# Antibody variants against a DUF1828 domain-containing protein

The target was a DUF1828 domain-containing protein from Prevotellaceae: MILVMKQEEIVNEIRRMCGNIILLPSLGWHFRYNDQVYFYVVGKDESMIRFCIPFVSGIAEEDLNVLKEAVNETNRNVKFIKALLSEKDKGKVSLDYDHKISDKVVAKDIVPHIIKTLDFASGYLKEKIICRK

The starting antibody Fv, with VH and VL each numbered sequentially, was: VH: QVQLVQSGAEVKKPGASVKVSCKGSGYGYTLSIIHWVRQAPGQRLEWIGEIVVIYNKTKYNQKFKGRVTLTVDISASTAYMELSSLRSEDTAVYYCARFDIPTDDEIWGQGTLVTVSS VL: DVVMTQSPLSLPVTPGEPASISCRSSQSLKNPGGDSRLNWYLQKPGQSPQLLIYGASKRASGVPDRFSGSGSGTDFTLKISRVEAEDVGVYYCMQNLYYPFTFGQGTKVEIK

The predicted pose of the binder on its target:
Amino acid sequence: MILVMKQEEIVNEIRRMCGNIILLPSLGWHFRYNDQVYFYVVGKDESMIRFCIPFVSGIAEEDLNVLKEAVNETNRNVKFIKALLSEKDKGKVSLDYDHKISDKVVAKDIVPHIIKTLDFASGYLKEKIICRK
Amino acid sequence: QVQLVQSGAEVKKPGASVKVSCKGSGYGYTLSIIHWVRQAPGQRLEWIGEIVVIYNKTKYNQKFKGRVTLTVDISASTAYMELSSLRSEDTAVYYCARFDIPTDDEIWGQGTLVTVSS
Amino acid sequence: DVVMTQSPLSLPVTPGEPASISCRSSQSLKNPGGDSRLNWYLQKPGQSPQLLIYGASKRASGVPDRFSGSGSGTDFTLKISRVEAEDVGVYYCMQNLYYPFTFGQGTKVEIK
């Protein structure tokens, strides 16, 4: 029997790793890890999984050119993650994990990988901001 | 967090529009969902809609679709609700409520009375 | 729309006594993660609503522990273990799983 990873299984693994998780019907699920807000975004395509840090904390007042350079370096050097600087809301950076996954991958393996990868990317981005100041 | 501060009471004629403001504060405003709720005299609370600040994403109660517009000005930490084509049954106290995603806290404005009469 | 039905609609109480308010939804409020998307609010006379309980059973920040929520699916209960004079007002349940979000009729709690 081939089982597609279910929303419930993903949510349960997030809860196991991160604690409290709340459904926001228009957004999907939000939770916190390492003092940052994450979303698990539920889409129509079950072969895709999307997690993000919608707003990396503590960088909103940084210089725009410093942010652009740090975002570029993060995209070059951190795998699986897309860092996006908002054109409309300056100082806002999101980190996205949005990928097609094999139907053989299970929630207990992929969920911790995604969250730790995003957490690493957040730290990497912040480190590059500090270095260029 | 302090209470949200809403704009003052308004008296309008049928067919006019009203725009109610809702000022919040604080660094975390971007990670907010702003809900709008009204209460006609002697009636239950009625949900109008929400705006997810970070994505500027709205959901409306279909009862009001076409007449209500929710917007936000992040730099001013202020949300707005505009209701057009006013009718006498739109007379109500209009509330905003801010849900803070990082803390799961919810705070409400003081309410804005909108009176629609000839 | 999900219909929320409260019982009773009026609840006279004696200070120091318990109070219980029921809320029923026309469809299940369970989400895939196990939480029921049900809030309780208190609107004191002349005031804005304030959140008491979210997720059916979680107390909001600053809410005294004499308030508790329970239930799952379609049937929910708010309990006040010992009513105080400051607890008077209208209590509302609200579901926030399905758009549009909807409130119950309210339960007016007042001192006998």

All structures and binding outcomes described here were predicted by computer, and none came from an assay.

## CDR-H1 and CDR-L1

In trial 1, VH p.Thr30Ile increased predicted affinity. Threonine at this CDR-H1 position had rested against target Lys92, and isoleucine kept that contact while also reaching target Phe55. A larger, nonpolar side chain probably suited the aromatic ring better. Elsewhere, VH Ile101 gained contact with target Val37, and VH Phe99 left target Leu24. This variant became the incumbent, the design to beat.

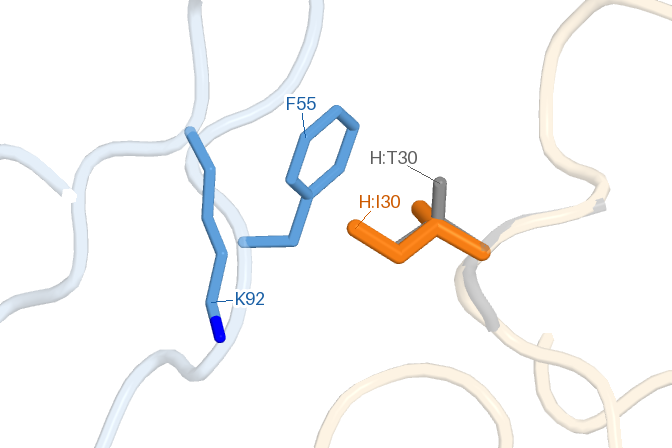
VH p.Thr30Ile beside target Phe55 and Lys92, with the old side chain gray, the new one orange and target residues blue. Throughout, dashed lines are the polar contacts of just the one model drawn; a bond that most other predictions lack is treated as absent in the text.

Trial 2, VL p.Gly33Tyr, was inferior by the score. Glycine in CDR-L1 had only grazed the target, whereas tyrosine lay against target Gln7, Glu8, Val11 and Trp29 and hydrogen-bonded to Gln7. VL Pro32 lost its own contact with target Gln7, so accommodating the bulky ring may have cost more than it returned. Glycine stayed.

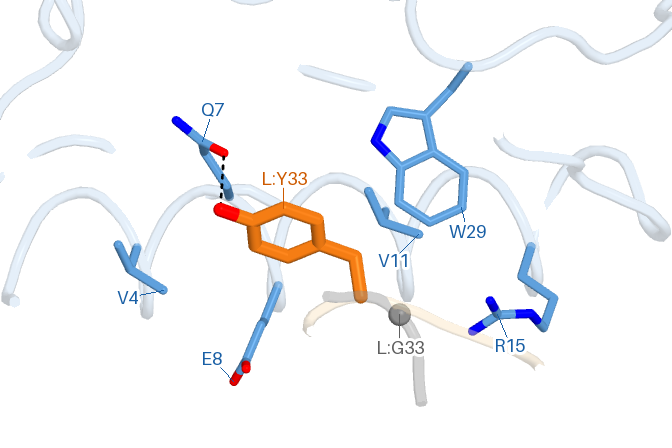
VL p.Gly33Tyr near target Gln7, Glu8, Val11 and Trp29.

## CDR-L3 at the target's proline–serine loop

With VL p.Tyr99Pro in trial 3, the antibody was less likely to bind, by the model. Tyrosine had covered target Pro25 and Ser26, hydrogen-bonding to the serine's backbone and side chain. Proline held no steady contact, and the return of VH Phe99 to target Leu24 evidently did not compensate.

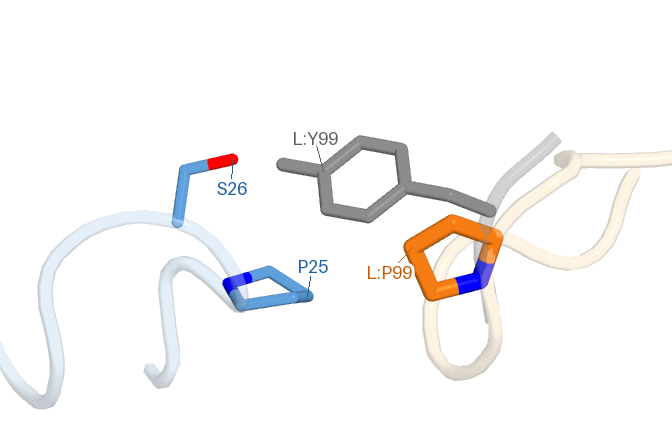
VL p.Tyr99Pro with target Pro25 and Ser26.

Trial 4, VL p.Tyr99Phe, left predicted affinity about the same. Phenylalanine still covered target Pro25 and Ser26, although the hydrogen bonds disappeared, as did the contact of VH Lys59 with that serine. Taken with the proline result, this suggested that the ring mattered more than its hydroxyl. The incumbent kept tyrosine.

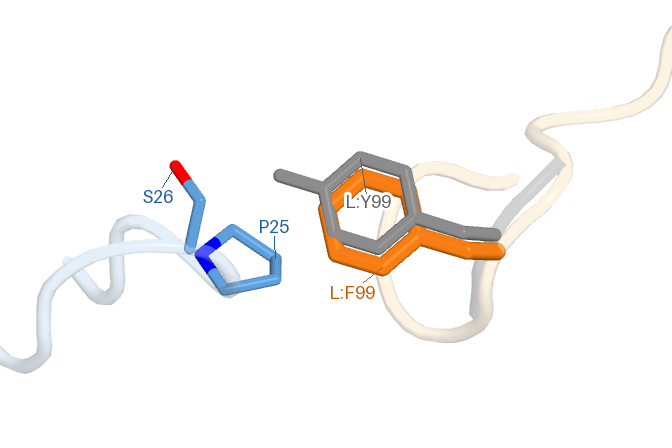
VL p.Tyr99Phe with target Pro25 and Ser26.

## VH loops at the hydrophobic patch

In trial 5, VH p.Leu31Asp decreased predicted affinity sharply. The CDR-H1 leucine had nestled against target Val37 and Phe55. With aspartate, the model could not place the antibody reliably, so there were no new contacts to interpret. A short, charged side chain was presumably a poor partner for such an oily surface.

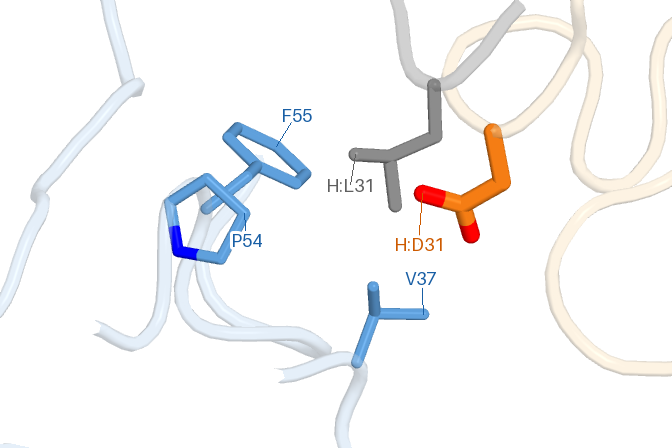
VH p.Leu31Asp with target Val37, Pro54 and Phe55.

Trial 6, VH p.Ile30Leu, was inferior to the incumbent by the score. Both isomers touched target Phe55 and Lys92, and VH Phe99 regained target Leu24, so the contacts did not explain the decline. Perhaps isoleucine's branch near the backbone fitted better. Isoleucine stayed.

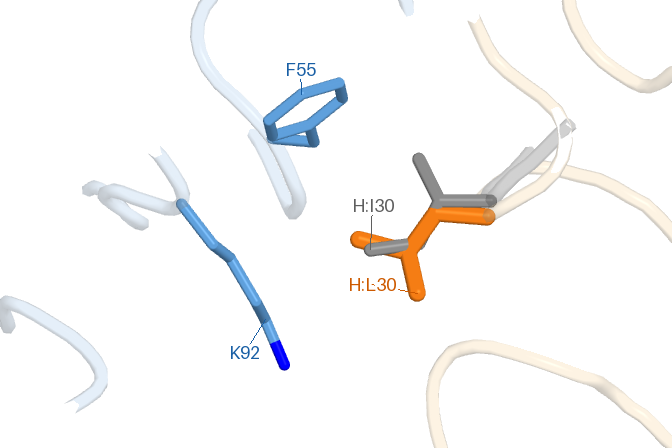
VH p.Ile30Leu beside target Phe55 and Lys92.

Trial 7, VH p.Ile101Leu, was superior by the score and became the incumbent. Like isoleucine, the CDR-H3 leucine sat against target His30, Val37 and Phe39 and hydrogen-bonded through its backbone to target Arg32. It added a backbone hydrogen bond to target His30, while framework residue VL Tyr54 gained a bond to target Asn20. Moving the branch outward may have let the loop settle more snugly against the target's strands.

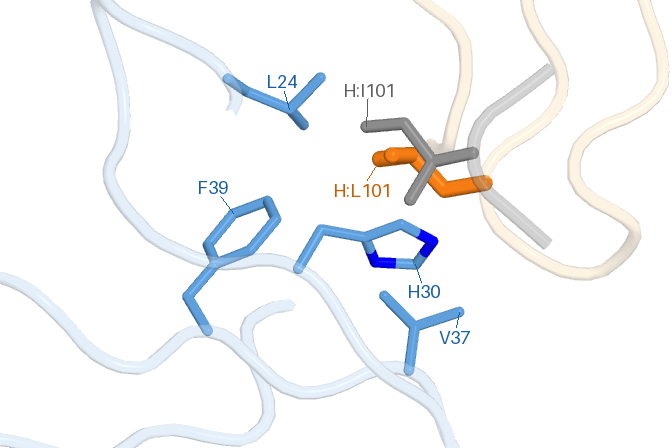
VH p.Ile101Leu among target Leu24, His30, Val37 and Phe39.

In trial 8, VH p.Val52Trp made the antibody far less likely to bind, by the model. The CDR-H2 valine had touched target Leu27; tryptophan instead met target Phe55, Ala60 and Lys92 in a shifted pose. VH Glu50 lost its hydrogen bond to target Ser26, VH Tyr55 left target Phe39, and VH Ile30 left target Lys92. The indole was probably too large for the original arrangement.

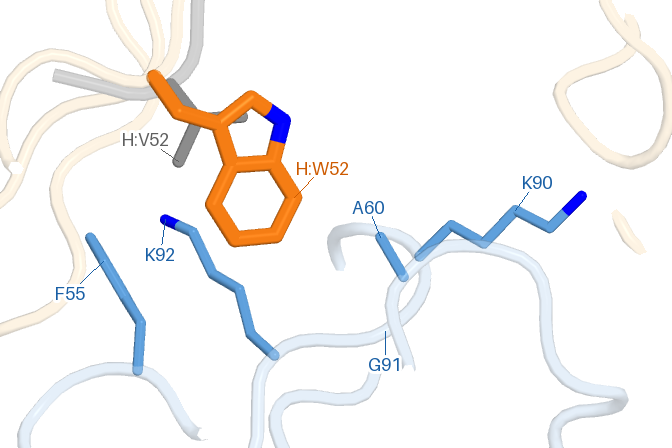
VH p.Val52Trp, with the old binder laid onto the new pose, near target Phe55, Ala60 and Lys92.

Predicted affinity held roughly steady in trial 9, VH p.Lys57Leu. The CDR-H2 lysine had hydrogen-bonded to the backbone of target Ser26, while leucine merely brushed target Ser26 and Leu27. That bond apparently contributed little, perhaps because water could replace it. Lysine was retained.

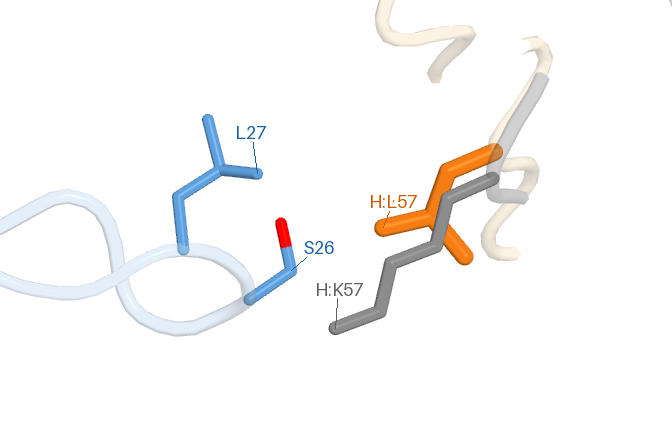
VH p.Lys57Leu beside target Ser26 and Leu27.

## CDR-L1 around target Trp29

Trial 10, VL p.Asn31Asp, was comparable to the incumbent by the score. Aspartate has nearly the shape of asparagine, and it lay against the same target residues, Leu23 and Trp29. The added charge seemed tolerable, but the substitution was not carried forward.

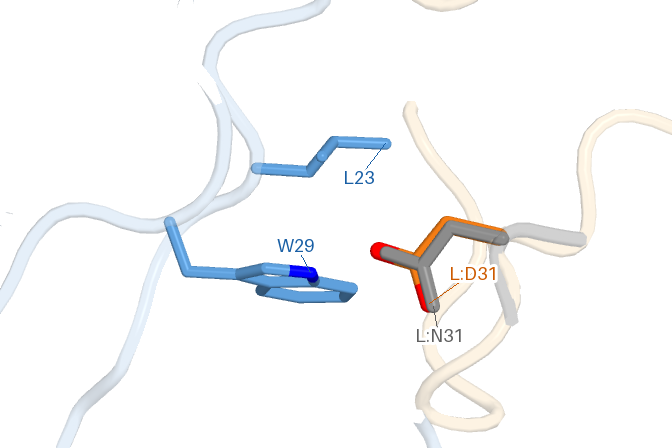
VL p.Asn31Asp with target Leu23 and Trp29.

In trial 11, VL p.Gly33His left the antibody about as likely to bind, by the model. Histidine turned glycine's glancing approach into firmer contact with target Val11 and Trp29. However, VL Pro32 lost target Trp29, VH Ile33 lost target Leu24, and VL Tyr54 lost its bond to target Asn20. Gains and losses may have cancelled, and glycine stayed.

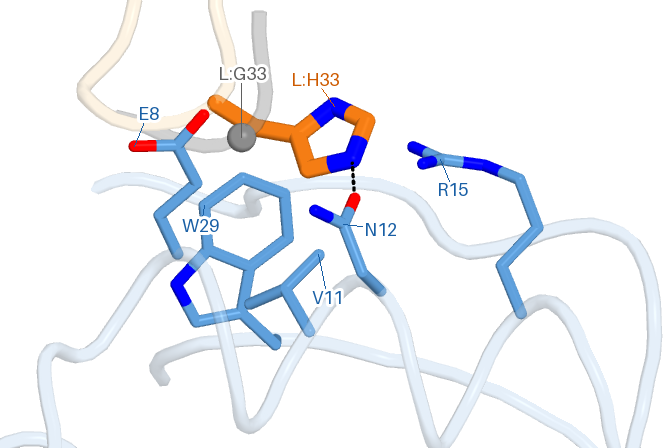
VL p.Gly33His near target Glu8, Val11, Asn12, Arg15 and Trp29.

## Aromatic residues of VH

Trial 12, VH p.Tyr55Phe, made no clear difference to predicted affinity. The CDR-H2 ring kept target Leu27 and Phe39 and added target Pro54, while VL Tyr54 lost its bond to target Asn20. Among these nonpolar neighbors the hydroxyl appeared dispensable, though the incumbent retained it.

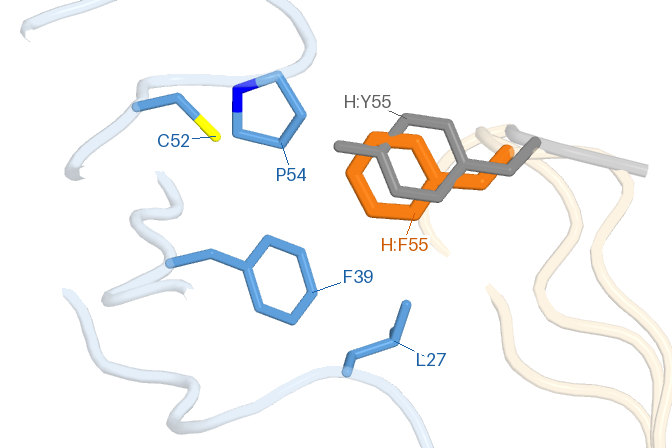
VH p.Tyr55Phe among target Leu27, Phe39, Cys52 and Pro54.

VH p.Tyr27Trp, in trial 13, was about level by the score. The CDR-H1 tyrosine had only skimmed target Phe55, Gly58 and Ile59. Tryptophan found no lasting partner, and VH Ile30 lost target Lys92. This position seemed peripheral, and the incumbent stood.

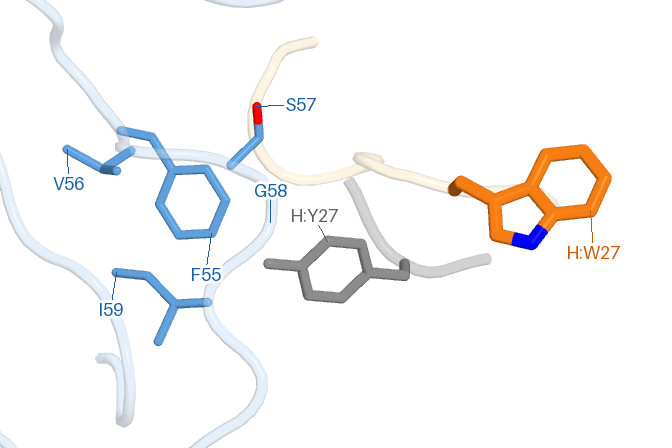
VH p.Tyr27Trp beside the target stretch from Phe55 to Ile59.

## CDR-L1 along the target's strands and helix

In trial 14, VL p.Arg37Asn left predicted affinity essentially unchanged. Asparagine preserved arginine's hydrogen bond to the backbone of target Leu23 but no longer leaned on that residue, and VH Ile30 lost target Lys92. In possible compensation, VH Ile33 reached target Leu27, VH Phe99 reached target Leu24, and VL Tyr54 reached target Ile22. Arginine remained.

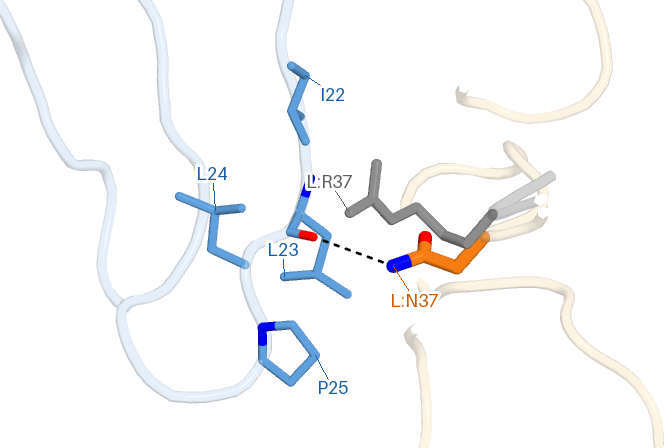
VL p.Arg37Asn along target Ile22, Leu23, Leu24 and Pro25.

The model found the antibody about equally likely to bind in trial 15, VL p.Asp35Asn. Aspartate had formed a salt bridge with target Arg15, whereas neutral asparagine made no persistent contact. VH Ile30 also lost target Lys92. The salt bridge seemed to add little, as often happens when water competes for charges. Aspartate was kept.

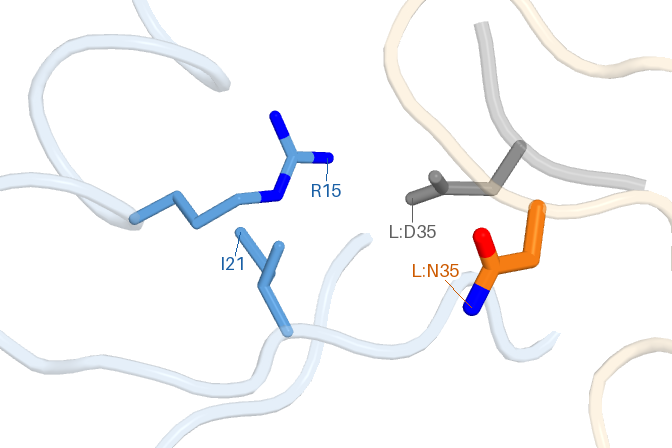
VL p.Asp35Asn with target Arg15 and Ile21.

Trial 16, VL p.Gly33Ser, roughly matched the incumbent by the score and was not adopted. Serine settled against target Val11 and Trp29, which glycine had scarcely reached, without costing contacts elsewhere. Extra contact here apparently bought little, since serine, histidine and tyrosine all supplied it without a predicted gain.

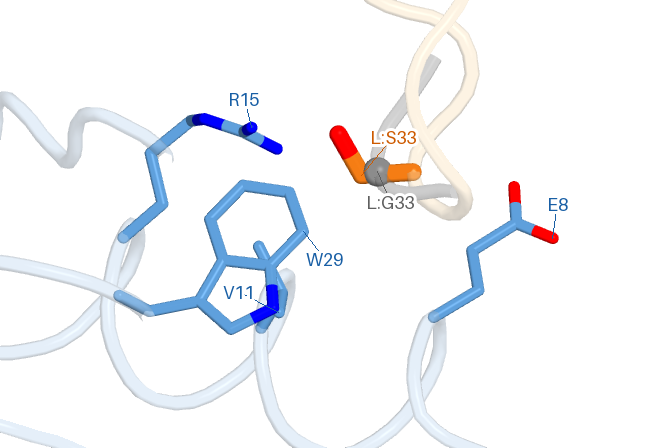
VL p.Gly33Ser near target Glu8, Val11, Arg15 and Trp29.

In trial 17, VL p.Pro32Leu produced no appreciable change in predicted affinity. Proline had touched target Gln7 and Trp29, and leucine kept only Gln7. VH Tyr27 gained a hydrogen bond to the backbone of target Gly58, while VL Tyr54 lost its bond to target Asn20. Proline's rigid ring seemed inessential, but it stayed.

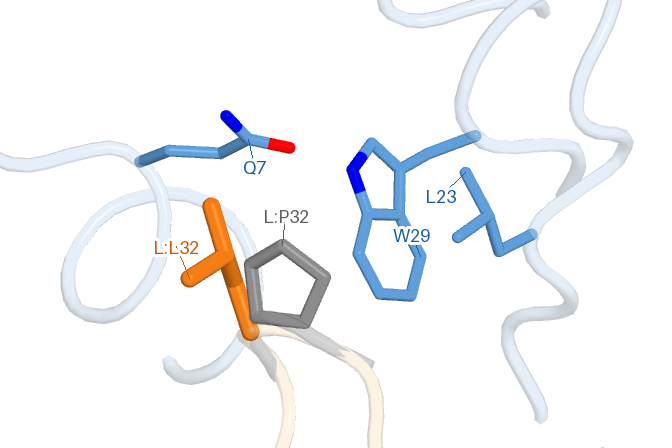
VL p.Pro32Leu with target Gln7, Leu23 and Trp29.

## The whole interface

The best design of the series came from trial 7 and carried VH p.Thr30Ile + p.Ile101Leu. It was far superior to the start by the score, and its interface was predicted with confidence.

Its sequence was: VH: QVQLVQSGAEVKKPGASVKVSCKGSGYGYILSIIHWVRQAPGQRLEWIGEIVVIYNKTKYNQKFKGRVTLTVDISASTAYMELSSLRSEDTAVYYCARFDLPTDDEIWGQGTLVTVSS VL: DVVMTQSPLSLPVTPGEPASISCRSSQSLKNPGGDSRLNWYLQKPGQSPQLLIYGASKRASGVPDRFSGSGSGTDFTLKISRVEAEDVGVYYCMQNLYYPFTFGQGTKVEIK

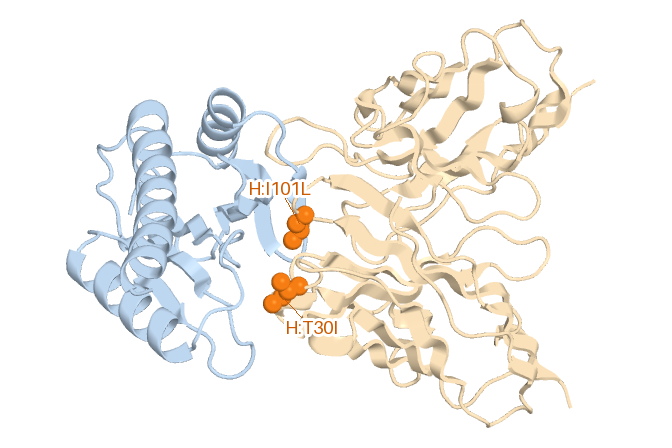
The final complex, with the target pale blue, the binder pale orange and the side chains of VH p.Thr30Ile + p.Ile101Leu as orange spheres.

So what did this target want from a binder? The predictions favored aliphatic side chains of particular shapes on VH: isoleucine at 30 against target Phe55 and Lys92, leucine at 31 against target Val37 and Phe55, compact valine at 52 against target Leu27, and leucine at 101 against target His30, Val37 and Phe39. They also favored an aromatic ring at VL 99 over target Pro25 and Ser26. Tyrosine and phenylalanine served about equally there, as they did at VH 55.

Polar contacts surrounded these nonpolar ones. VH Asp104 formed a salt bridge with target Arg32, and VH Glu50 hydrogen-bonded to target Ser26, although neither was varied. Those made by VH Lys57 and VL Asp35 could each be given up at little predicted cost, and most CDR-L1 substitutions were neutral.

The predictions argued against aspartate at VH 31 and tryptophan at VH 52 above all, and also against proline at VL 99, tyrosine at VL 33 and leucine at VH 30. Hydrophobicity alone was an incomplete guide: the same exchange of isoleucine for leucine lowered predicted affinity at VH 30 and raised it at VH 101.